# Nanobody variants against a Natrialbaceae MIP18 family-like protein

The binder, a 123-residue nanobody, covered a surface of helices and adjoining loops on a MIP18 family-like domain-containing protein from Natrialbaceae. All structures and binding changes here were computed, not measured in the lab.

Target sequence: MVLEIVVGDVLEQRLRDAVETYNRYREPMARATVLERSGRRFRVEFEGPFCTTCCRDDYVDDLRYELDEHGVSADAVTIEEVERVGLETYEATMTVAEPAVSE

Starting nanobody: QVQLQESGGGLVQAGGSLRLSCTASGRGFRIINMGWFRQAPGKEREFVATVVWSDGSTDYADSVKGRFTISRDNAKNTVYLQMNSLKPEDTAVYYCAAYVALPDRPHRKLFYWGQGTQVTVSS

Predicted complex (target, then binder):
């Protein structure tokens, strides 16, 4: 019997915790919402006045560092694509690399 | 780890002026930007103005453009909001906000908020 603890379950919990912390410290300037996830790939909506003021790249990038605070190394998280989908709304596609495994 | 202290709020007649100040204090932080939000009773907190610390670039909510001016004093870690031609609808608690990097996590940037200062504009 192979009990595969689905990596998605752990990653899902860490992502929820990171987004909660992200929003606690950045609302109402920016709010992140996970729109969908498929395995280690997820799409996040970022909404707020940050889109029209300044430093928008920092606000998207900050989710990587909140993930780092919650056990997903920022170096393992790649921002693949960022798209403006509204006046105050961006969507970003992110991927978490598989951890290096000792052989 | 960073504290923000607002001052300068009060009661003023419509058409009058007020100047708000906010000073950031703490150890080893680096300010990315600072700004102001406001919240009227029963409403959500809304953006008012921001200034980028490195180059002094500013941005304003449409409702205050031309009447409010944000400025900074880098040496004192202080931001100011000059509010002219005040209207009753400007009545709110005004909150200072700072987006900063801390020394132990230099890539992680966080907003810090002040406790707010009341501005009341009477007709």
């Amino acid at each position: 019997m192979v009990l595969e603890i689905v990596v998605g379950d752990v990653l899902e919990q860490r992502l929820r915790d990171a987004v909660e912390t992200y929003n606690r410290y950045r609302e109402p300037m920016a709010r992140a919402t996970v729109l969908e996830r498929s395995g280690r790939r997820f799409r996040v909506e970022f909404e707020g006045p940050f889109c029209t003021t300044c430093c928008r790249d920092d606000y998207v990038d900050d989710l990587r560092y909140e993930l780092d605070e919650h056990g997903v190394s920022a170096d393992a998280v790649t921002i693949e694509e960022v798209e403006r989908v509204g006046l105050e709304t961006y969507e970003a596609t992110m991927t978490v690399a598989e951890p290096a495994v000792s052989e | 780890q960073v504290q923000l202290q607002e001052s300068g709020g009060g009661l003023v007649q419509a058409g009058g002026s007020l100047r708000l100040s906010c000073t950031a204090s703490g150890r080893g932080f680096r300010i990315i930007n600072m700004g102001w939000f406001r919240q009227a009773p029963g409403k959500e907190r809304e953006f008012v103005a921001t200034v980028v610390w490195s180059d002094g670039s500013t941005d304003y909510a449409d409702s205050v453009k031309g009447r409010f001016t944000i400025s900074r004093d880098n040496a004192k870690n202080t931001v100011y909001l000059q509010m002219n031609s005040l209207k009753p609808e400007d009545t709110a608690v005004y909150y200072c906000a700072a987006y900063v990097a801390l020394p132990d996590r230099p890539h992680r940037k966080l907003f810090y908020w002040g406790q707010g200062t009341q501005v009341t504009v009477s007709s």

In the starting model, the binder's CDR3 lay against target Tyr25, Arg26, Tyr59 and an acidic stretch including Asp62, Glu66 and Glu69. Framework residues Phe37, Arg45, Phe47 and Trp113 together covered target Pro28, Met29, Pro49 and Thr53.

Numbering is sequential along each chain, and all mutations are in the binder. Each variant was made from, and compared with, the best design so far, called the incumbent.

## 1. p.Tyr99Leu + p.Phe111Leu

Predicted binding after p.Tyr99Leu + p.Phe111Leu in CDR3 was about unchanged, and the starting design remained the incumbent. Leu99 still touched target Tyr59 but lacked tyrosine's hydrogen bond to Asp62. Leu111 kept the backbone hydrogen bond to target Tyr25 and contact with Arg26 and Met29, but no longer reached Tyr59. The pose shifted, which may have let the smaller hydrophobic side chains fit.

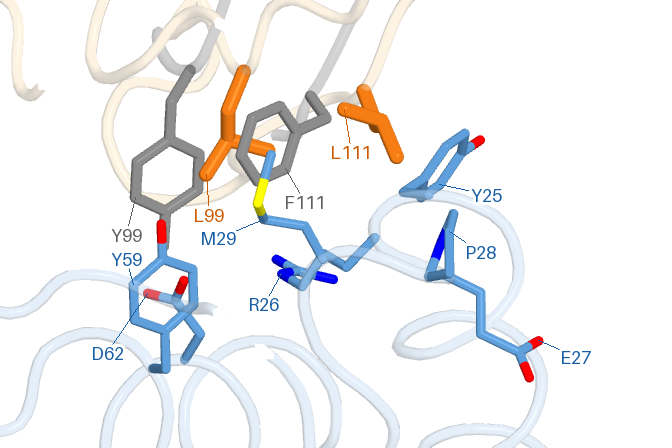
Close-up of p.Tyr99Leu + p.Phe111Leu with target Tyr25, Arg26, Met29, Tyr59 and Asp62, showing old side chains in gray, new ones in orange and target residues in blue. Each close-up shows one of several predicted models, with close polar atoms joined by dashes; the text goes by what most predictions agree on, which may be fewer bonds.

## 2. p.Tyr99Met + p.Lys109Tyr

The CDR3 pair p.Tyr99Met + p.Lys109Tyr was predicted to weaken binding and was dropped. The complex could not be modelled reliably. Both original residues had engaged target Asp62, Tyr99 by a hydrogen bond and Lys109 by a salt bridge. Leaving that carboxylate short of partners was a plausible cause.

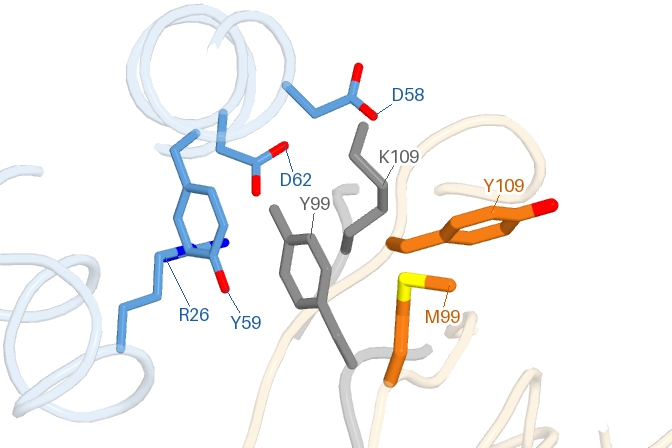
Close-up of p.Tyr99Met + p.Lys109Tyr with target Arg26, Asp58, Tyr59 and Asp62.

## 3. p.Ser57Arg + p.His107Arg

Compared with the incumbent, the binder carrying p.Ser57Arg + p.His107Arg showed a gain in predicted affinity and replaced it. In CDR2, Ser57 had made no lasting target contact, whereas the longer Arg57 reached Cys54. Binder Asp59 also gained a hydrogen bond to the Cys54 backbone. In CDR3, Arg107 lay against target Tyr65, as histidine had. Added positive charge may have suited this acidic target, but neither mutation was tested alone.

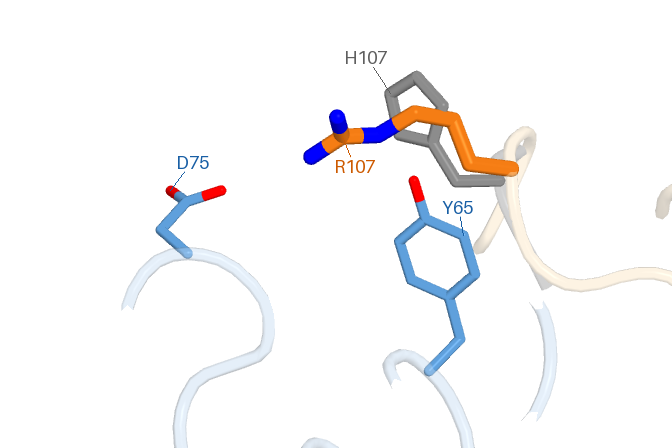
Close-up of p.His107Arg with target Tyr65 and Asp75.

## 4. p.Arg57Lys + p.Arg105Trp

With p.Arg57Lys + p.Arg105Trp, the binder was expected to grip the target far more loosely, and the incumbent stayed. No dependable pose emerged. Lysine kept the charge of the arginine that had touched target Cys54, but tryptophan could not replace the salt bridge from CDR3 Arg105 to target Glu69. That made position 105 the likelier, though unproven, cause.

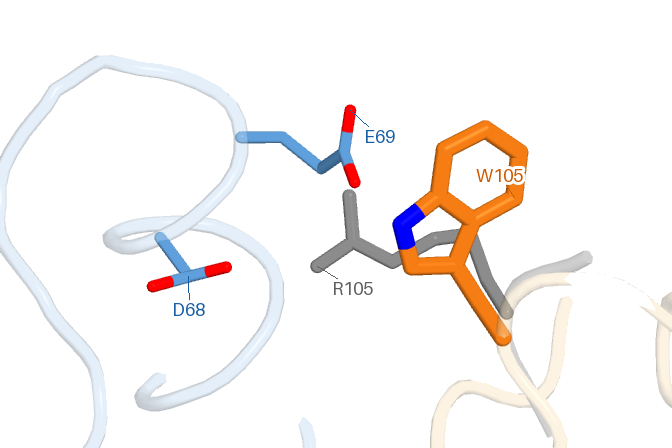
Close-up of p.Arg105Trp with target Asp68 and Glu69.

## 5. p.Tyr99Arg + p.Lys109Val

On this prediction, p.Tyr99Arg + p.Lys109Val made binding much weaker, so the pair was discarded. The binder's placement became uncertain. Valine was too short and nonpolar to reproduce the Lys109 salt bridge to target Asp62, and a new positive charge in place of Tyr99 apparently did not compensate.

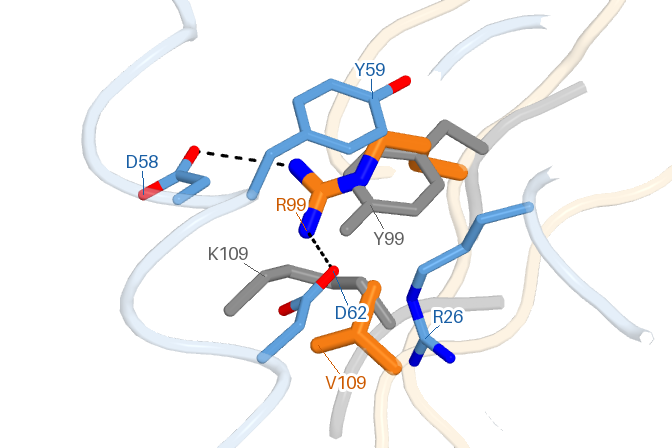
Close-up of p.Tyr99Arg + p.Lys109Val with target Arg26, Asp58, Tyr59 and Asp62.

## 6. p.Arg108Gln

Predicted binding after p.Arg108Gln was greatly reduced, and the incumbent was kept. In CDR3, Arg108 had rested against target Tyr65 and formed salt bridges with Glu66 and Glu69, while sitting near the like-charged Arg26. Neutral glutamine could form no salt bridges, but without a reliable model it was unclear whether lost charge or glutamine's own fit was responsible.

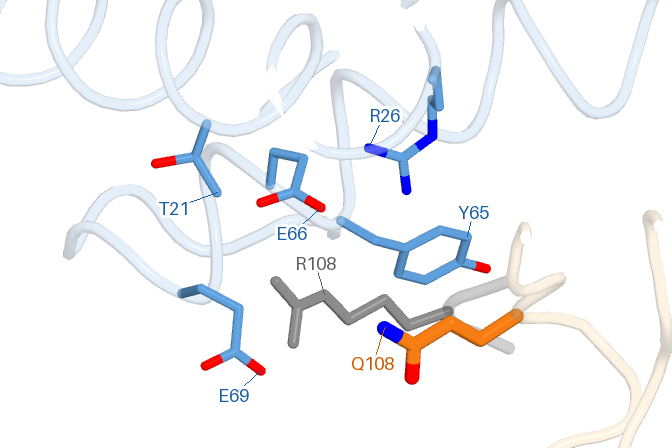
Close-up of p.Arg108Gln with target Arg26, Tyr65, Glu66 and Glu69.

## 7. p.Asp59Ala + p.Tyr99Gln

The CDR2 and CDR3 pair p.Asp59Ala + p.Tyr99Gln was predicted to weaken binding sharply and was rejected. It yielded no trustworthy pose. Alanine removed the carboxylate that had bonded to the target's Cys54 backbone, and glutamine removed the ring that had lain against target Tyr59. Either loss could have mattered.

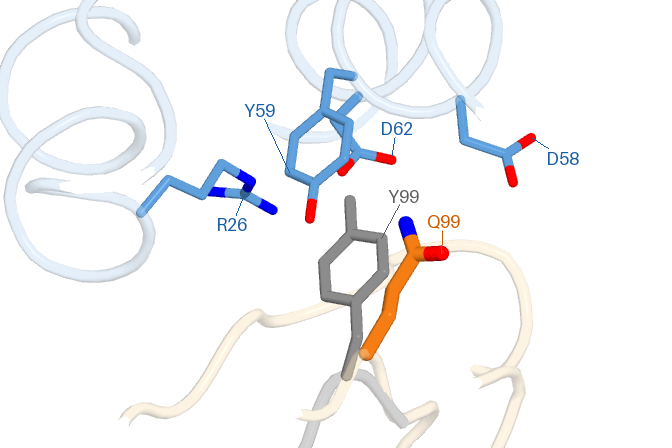
Close-up of p.Tyr99Gln with target Arg26, Asp58, Tyr59 and Asp62.

## 8. p.Leu110Phe

Relative to the incumbent, the binder carrying p.Leu110Phe lost predicted affinity and was set aside. Phe110 touched target Tyr25, as leucine had, but its CDR3 neighbours Arg108 and Lys109 lost contact with target Tyr65 and Asp58, respectively. The bulkier ring may have nudged the loop out of place.

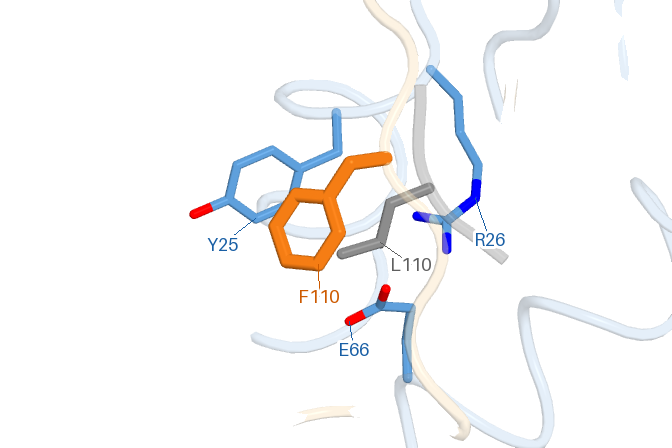
Close-up of p.Leu110Phe with target Tyr25, Arg26 and Glu66.

## 9. p.Arg107Leu + p.Leu110Thr

Once p.Arg107Leu + p.Leu110Thr was made, the expected grip was far looser, and the incumbent stood. The binder could not be placed with confidence. Leucine removed the charge beside target Tyr65, while threonine offered Tyr25 less hydrophobic surface. Their effects could not be separated.

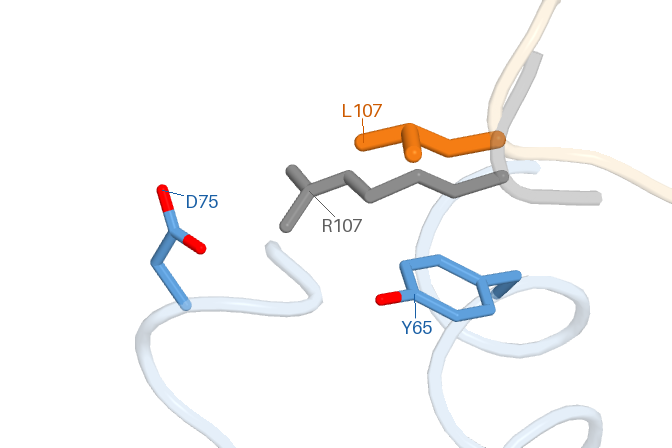
Close-up of p.Arg107Leu with target Tyr65 and Asp75, the variant overlaid on the earlier design's pose.

## 10. p.Leu110Phe + p.Phe111Leu

By this prediction, p.Leu110Phe + p.Phe111Leu made binding much weaker, and the swap was dropped. No reliable complex emerged. Since p.Leu110Phe alone had cost less, losing the Phe111 ring against target Met29 and Tyr59 probably added to the damage, although Leu111 had been tolerated in variant 1.

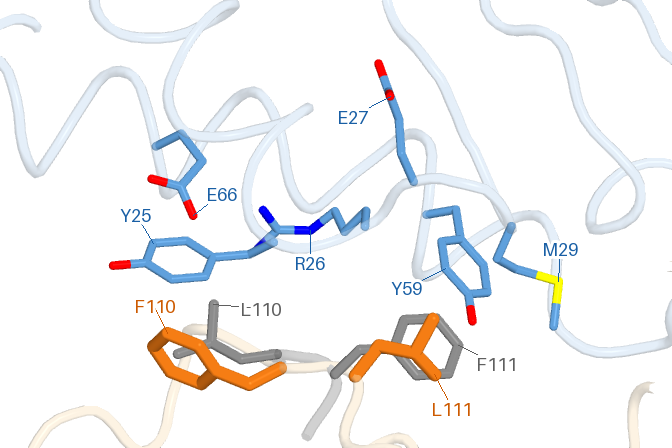
Close-up of p.Leu110Phe + p.Phe111Leu with target Tyr25, Arg26, Met29 and Tyr59.

## 11. p.Arg108Ser + p.Leu110Ile

Predicted binding after p.Arg108Ser + p.Leu110Ile was improved, and this variant became the incumbent. Ser108 traded arginine's salt bridges for a hydrogen bond to target Glu66, removing a positive charge from beside Arg26. Ile110 kept the contact with target Tyr25. Binder Arg105 gave up its salt bridge to Glu69 and now lay against Tyr25, hydrogen-bonding to it.

Glutamine had also removed the charge at 108, so relief of repulsion alone could not explain the gain. Serine's small size, isoleucine's shape or both may have let the loop resettle.

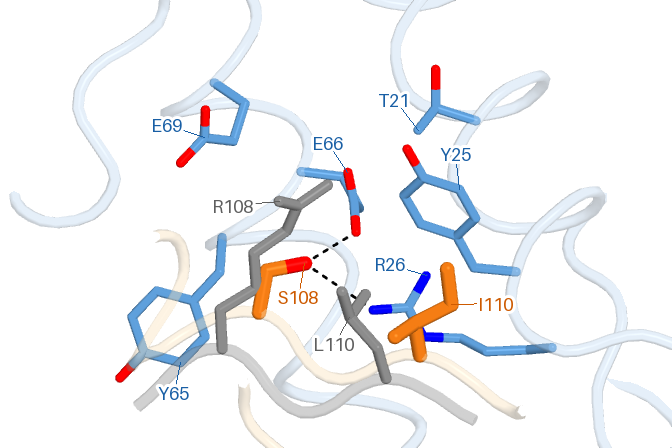
Close-up of p.Arg108Ser + p.Leu110Ile with target Tyr25, Arg26, Tyr65, Glu66 and Glu69.

## 12. p.Arg105Glu + p.Phe111Trp

The CDR3 pair p.Arg105Glu + p.Phe111Trp was predicted to weaken binding severely and was not kept. Its pose was uncertain. Arg105 had bonded to target Tyr25 and paired with Glu66, so glutamate probably brought repulsion. Tryptophan may also have crowded the space Phe111 filled among target Arg26, Met29 and Tyr59.

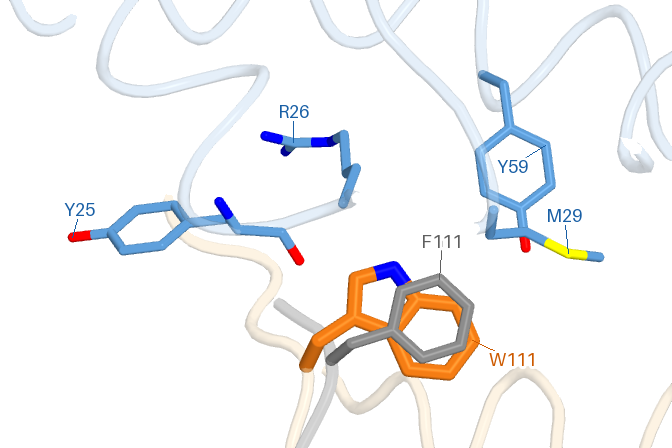
Close-up of p.Phe111Trp with target Tyr25, Arg26, Met29 and Tyr59, the variant overlaid on the earlier design's pose.

## 13. p.Asn33Ser

Compared with the incumbent, the binder carrying p.Asn33Ser showed a large gain in predicted affinity and took its place. In CDR1, Asn33 had hydrogen-bonded to target Tyr59, which Ser33 only grazed. The contacts did not explain the gain, though a smaller side chain may have left Tyr59 more room against CDR3.

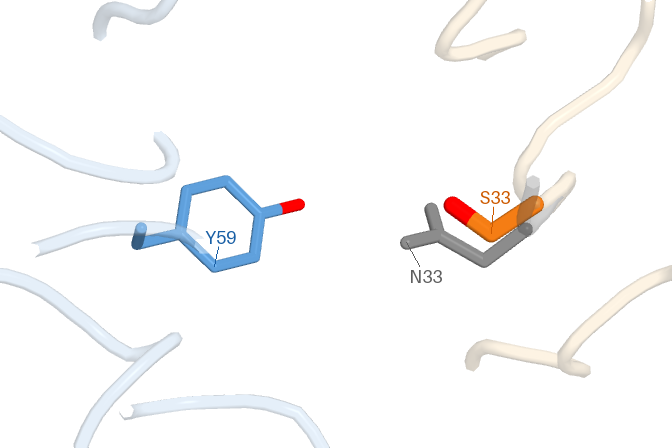
Close-up of p.Asn33Ser with target Tyr59.

## 14. p.Tyr99Phe

With p.Tyr99Phe, the binder was expected to hold the target far more loosely, so the incumbent remained. By now Tyr99 hydrogen-bonded to both target Arg26 and Asp62. Phenylalanine kept the contact with target Tyr59 but lost those bonds, and binder Ser108 lost touch with Glu69. The hydroxyl therefore appeared important in this design, although the shifted pose of variant 1 had managed without it.

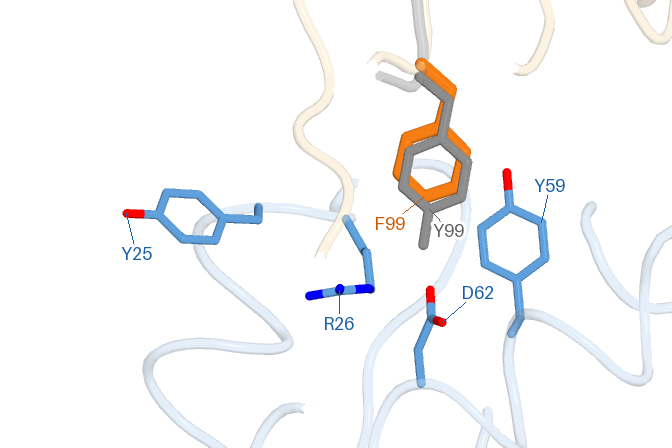
Close-up of p.Tyr99Phe with target Tyr25, Arg26, Tyr59 and Asp62.

## 15. p.Phe111Gln

On this prediction, p.Phe111Gln made binding much weaker, and it was rejected. Gln111 kept the backbone bond to target Tyr25 and added a hydrogen bond to Tyr59. However, binder Phe37 and Phe47 lost contact with target Pro28 and Met29, respectively, and Arg105 lost its bond to Tyr25. A polar amide seemed a poor substitute for a hydrophobic group here.

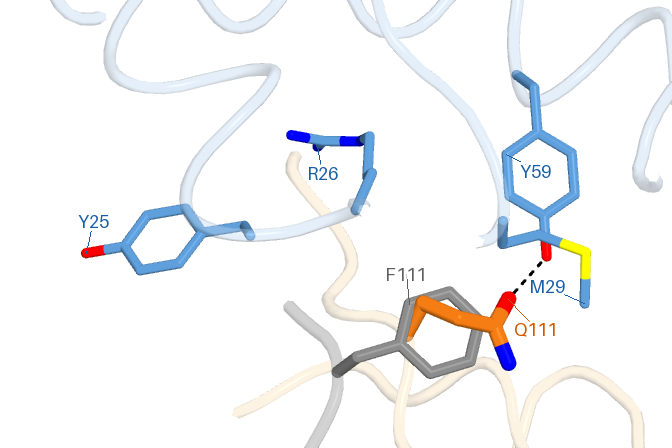
Close-up of p.Phe111Gln with target Tyr25, Arg26, Met29 and Tyr59.

## 16. p.Tyr99Arg

Predicted binding after p.Tyr99Arg was reduced, and the incumbent was retained. Arg99 formed salt bridges with target Asp58 and Asp62 and still touched Tyr59, but lost tyrosine's contact with Arg26. Binder Arg105 also lost its bond to Tyr25. Polar contact with Asp62 may explain why arginine cost less than phenylalanine, yet the added salt bridges did not make up for tyrosine.

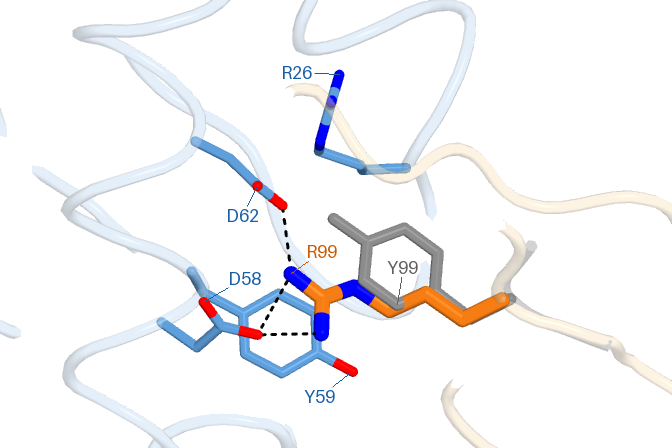
Close-up of p.Tyr99Arg with target Arg26, Asp58, Tyr59 and Asp62.

## 17. p.Asp59Glu + p.Arg107Asn

The CDR2 and CDR3 pair p.Asp59Glu + p.Arg107Asn was predicted to weaken binding greatly and was dropped. No dependable model resulted. Glutamate's extra length may have spoiled the bond to the target's Cys54 backbone, or the short, neutral asparagine may have served Tyr65 poorly.

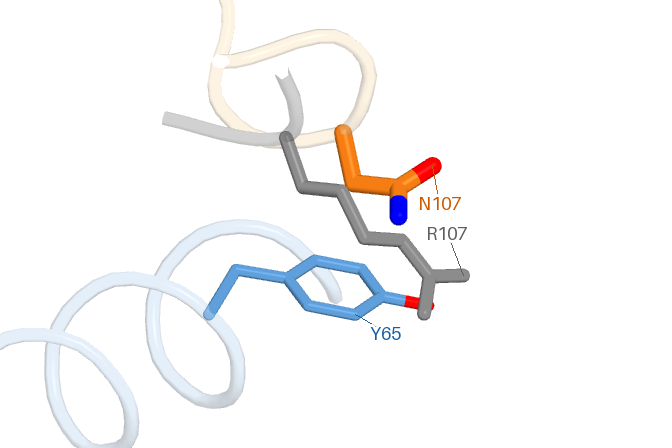
Close-up of p.Arg107Asn with target Tyr65.

## The best design

Variant 13 was the best overall, carrying p.Asn33Ser + p.Ser57Arg + p.His107Arg + p.Arg108Ser + p.Leu110Ile. Its interface was modelled with confidence, and its predicted binding was far stronger than the starting design's.

Final nanobody: QVQLQESGGGLVQAGGSLRLSCTASGRGFRIISMGWFRQAPGKEREFVATVVWSDGRTDYADSVKGRFTISRDNAKNTVYLQMNSLKPEDTAVYYCAAYVALPDRPRSKIFYWGQGTQVTVSS

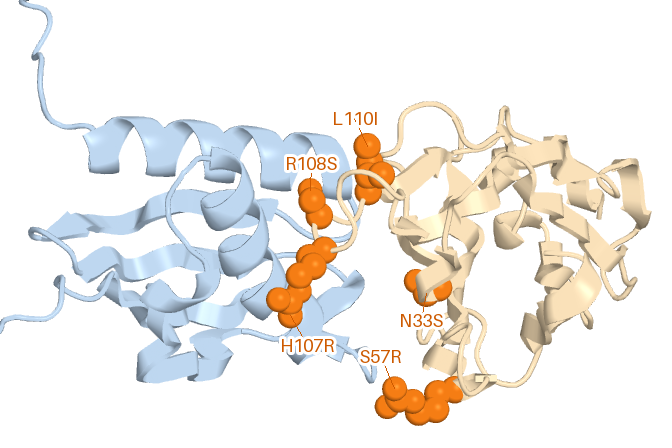
The whole final complex, with the target in pale blue, the binder in pale orange and side chains that differ from the start as orange spheres.

## What this target wants from a binder

The predictions favored a CDR3 built around Tyr99, bonding to target Arg26 and Asp62, and a hydrophobic residue at 111, preferably phenylalanine, against Met29 and Tyr59. Beside these they favored Lys109 paired with Asp62, an aliphatic residue at 110 against Tyr25, and arginines at 105 and 107 near Tyr25, Glu69 and Tyr65. Small Ser108, facing Glu66, was favored together with Ile110. The evidence for 105, 107 and 109 came only from paired mutations.

Outside CDR3, they favored small Ser33 near target Tyr59 and, again on paired evidence, Arg57 and Asp59 at the Cys54 loop. The framework residues over target Pro28, Met29 and Pro49 were never varied.

The predictions argued against phenylalanine or arginine at 99, an aromatic ring at 110, and glutamine at 108 or 111. More tentatively, they disfavored removing the positive charges at 105, 107 and 109. Extra hydrogen bonds or salt bridges did not by themselves improve predicted binding, and fit appeared to matter at least as much.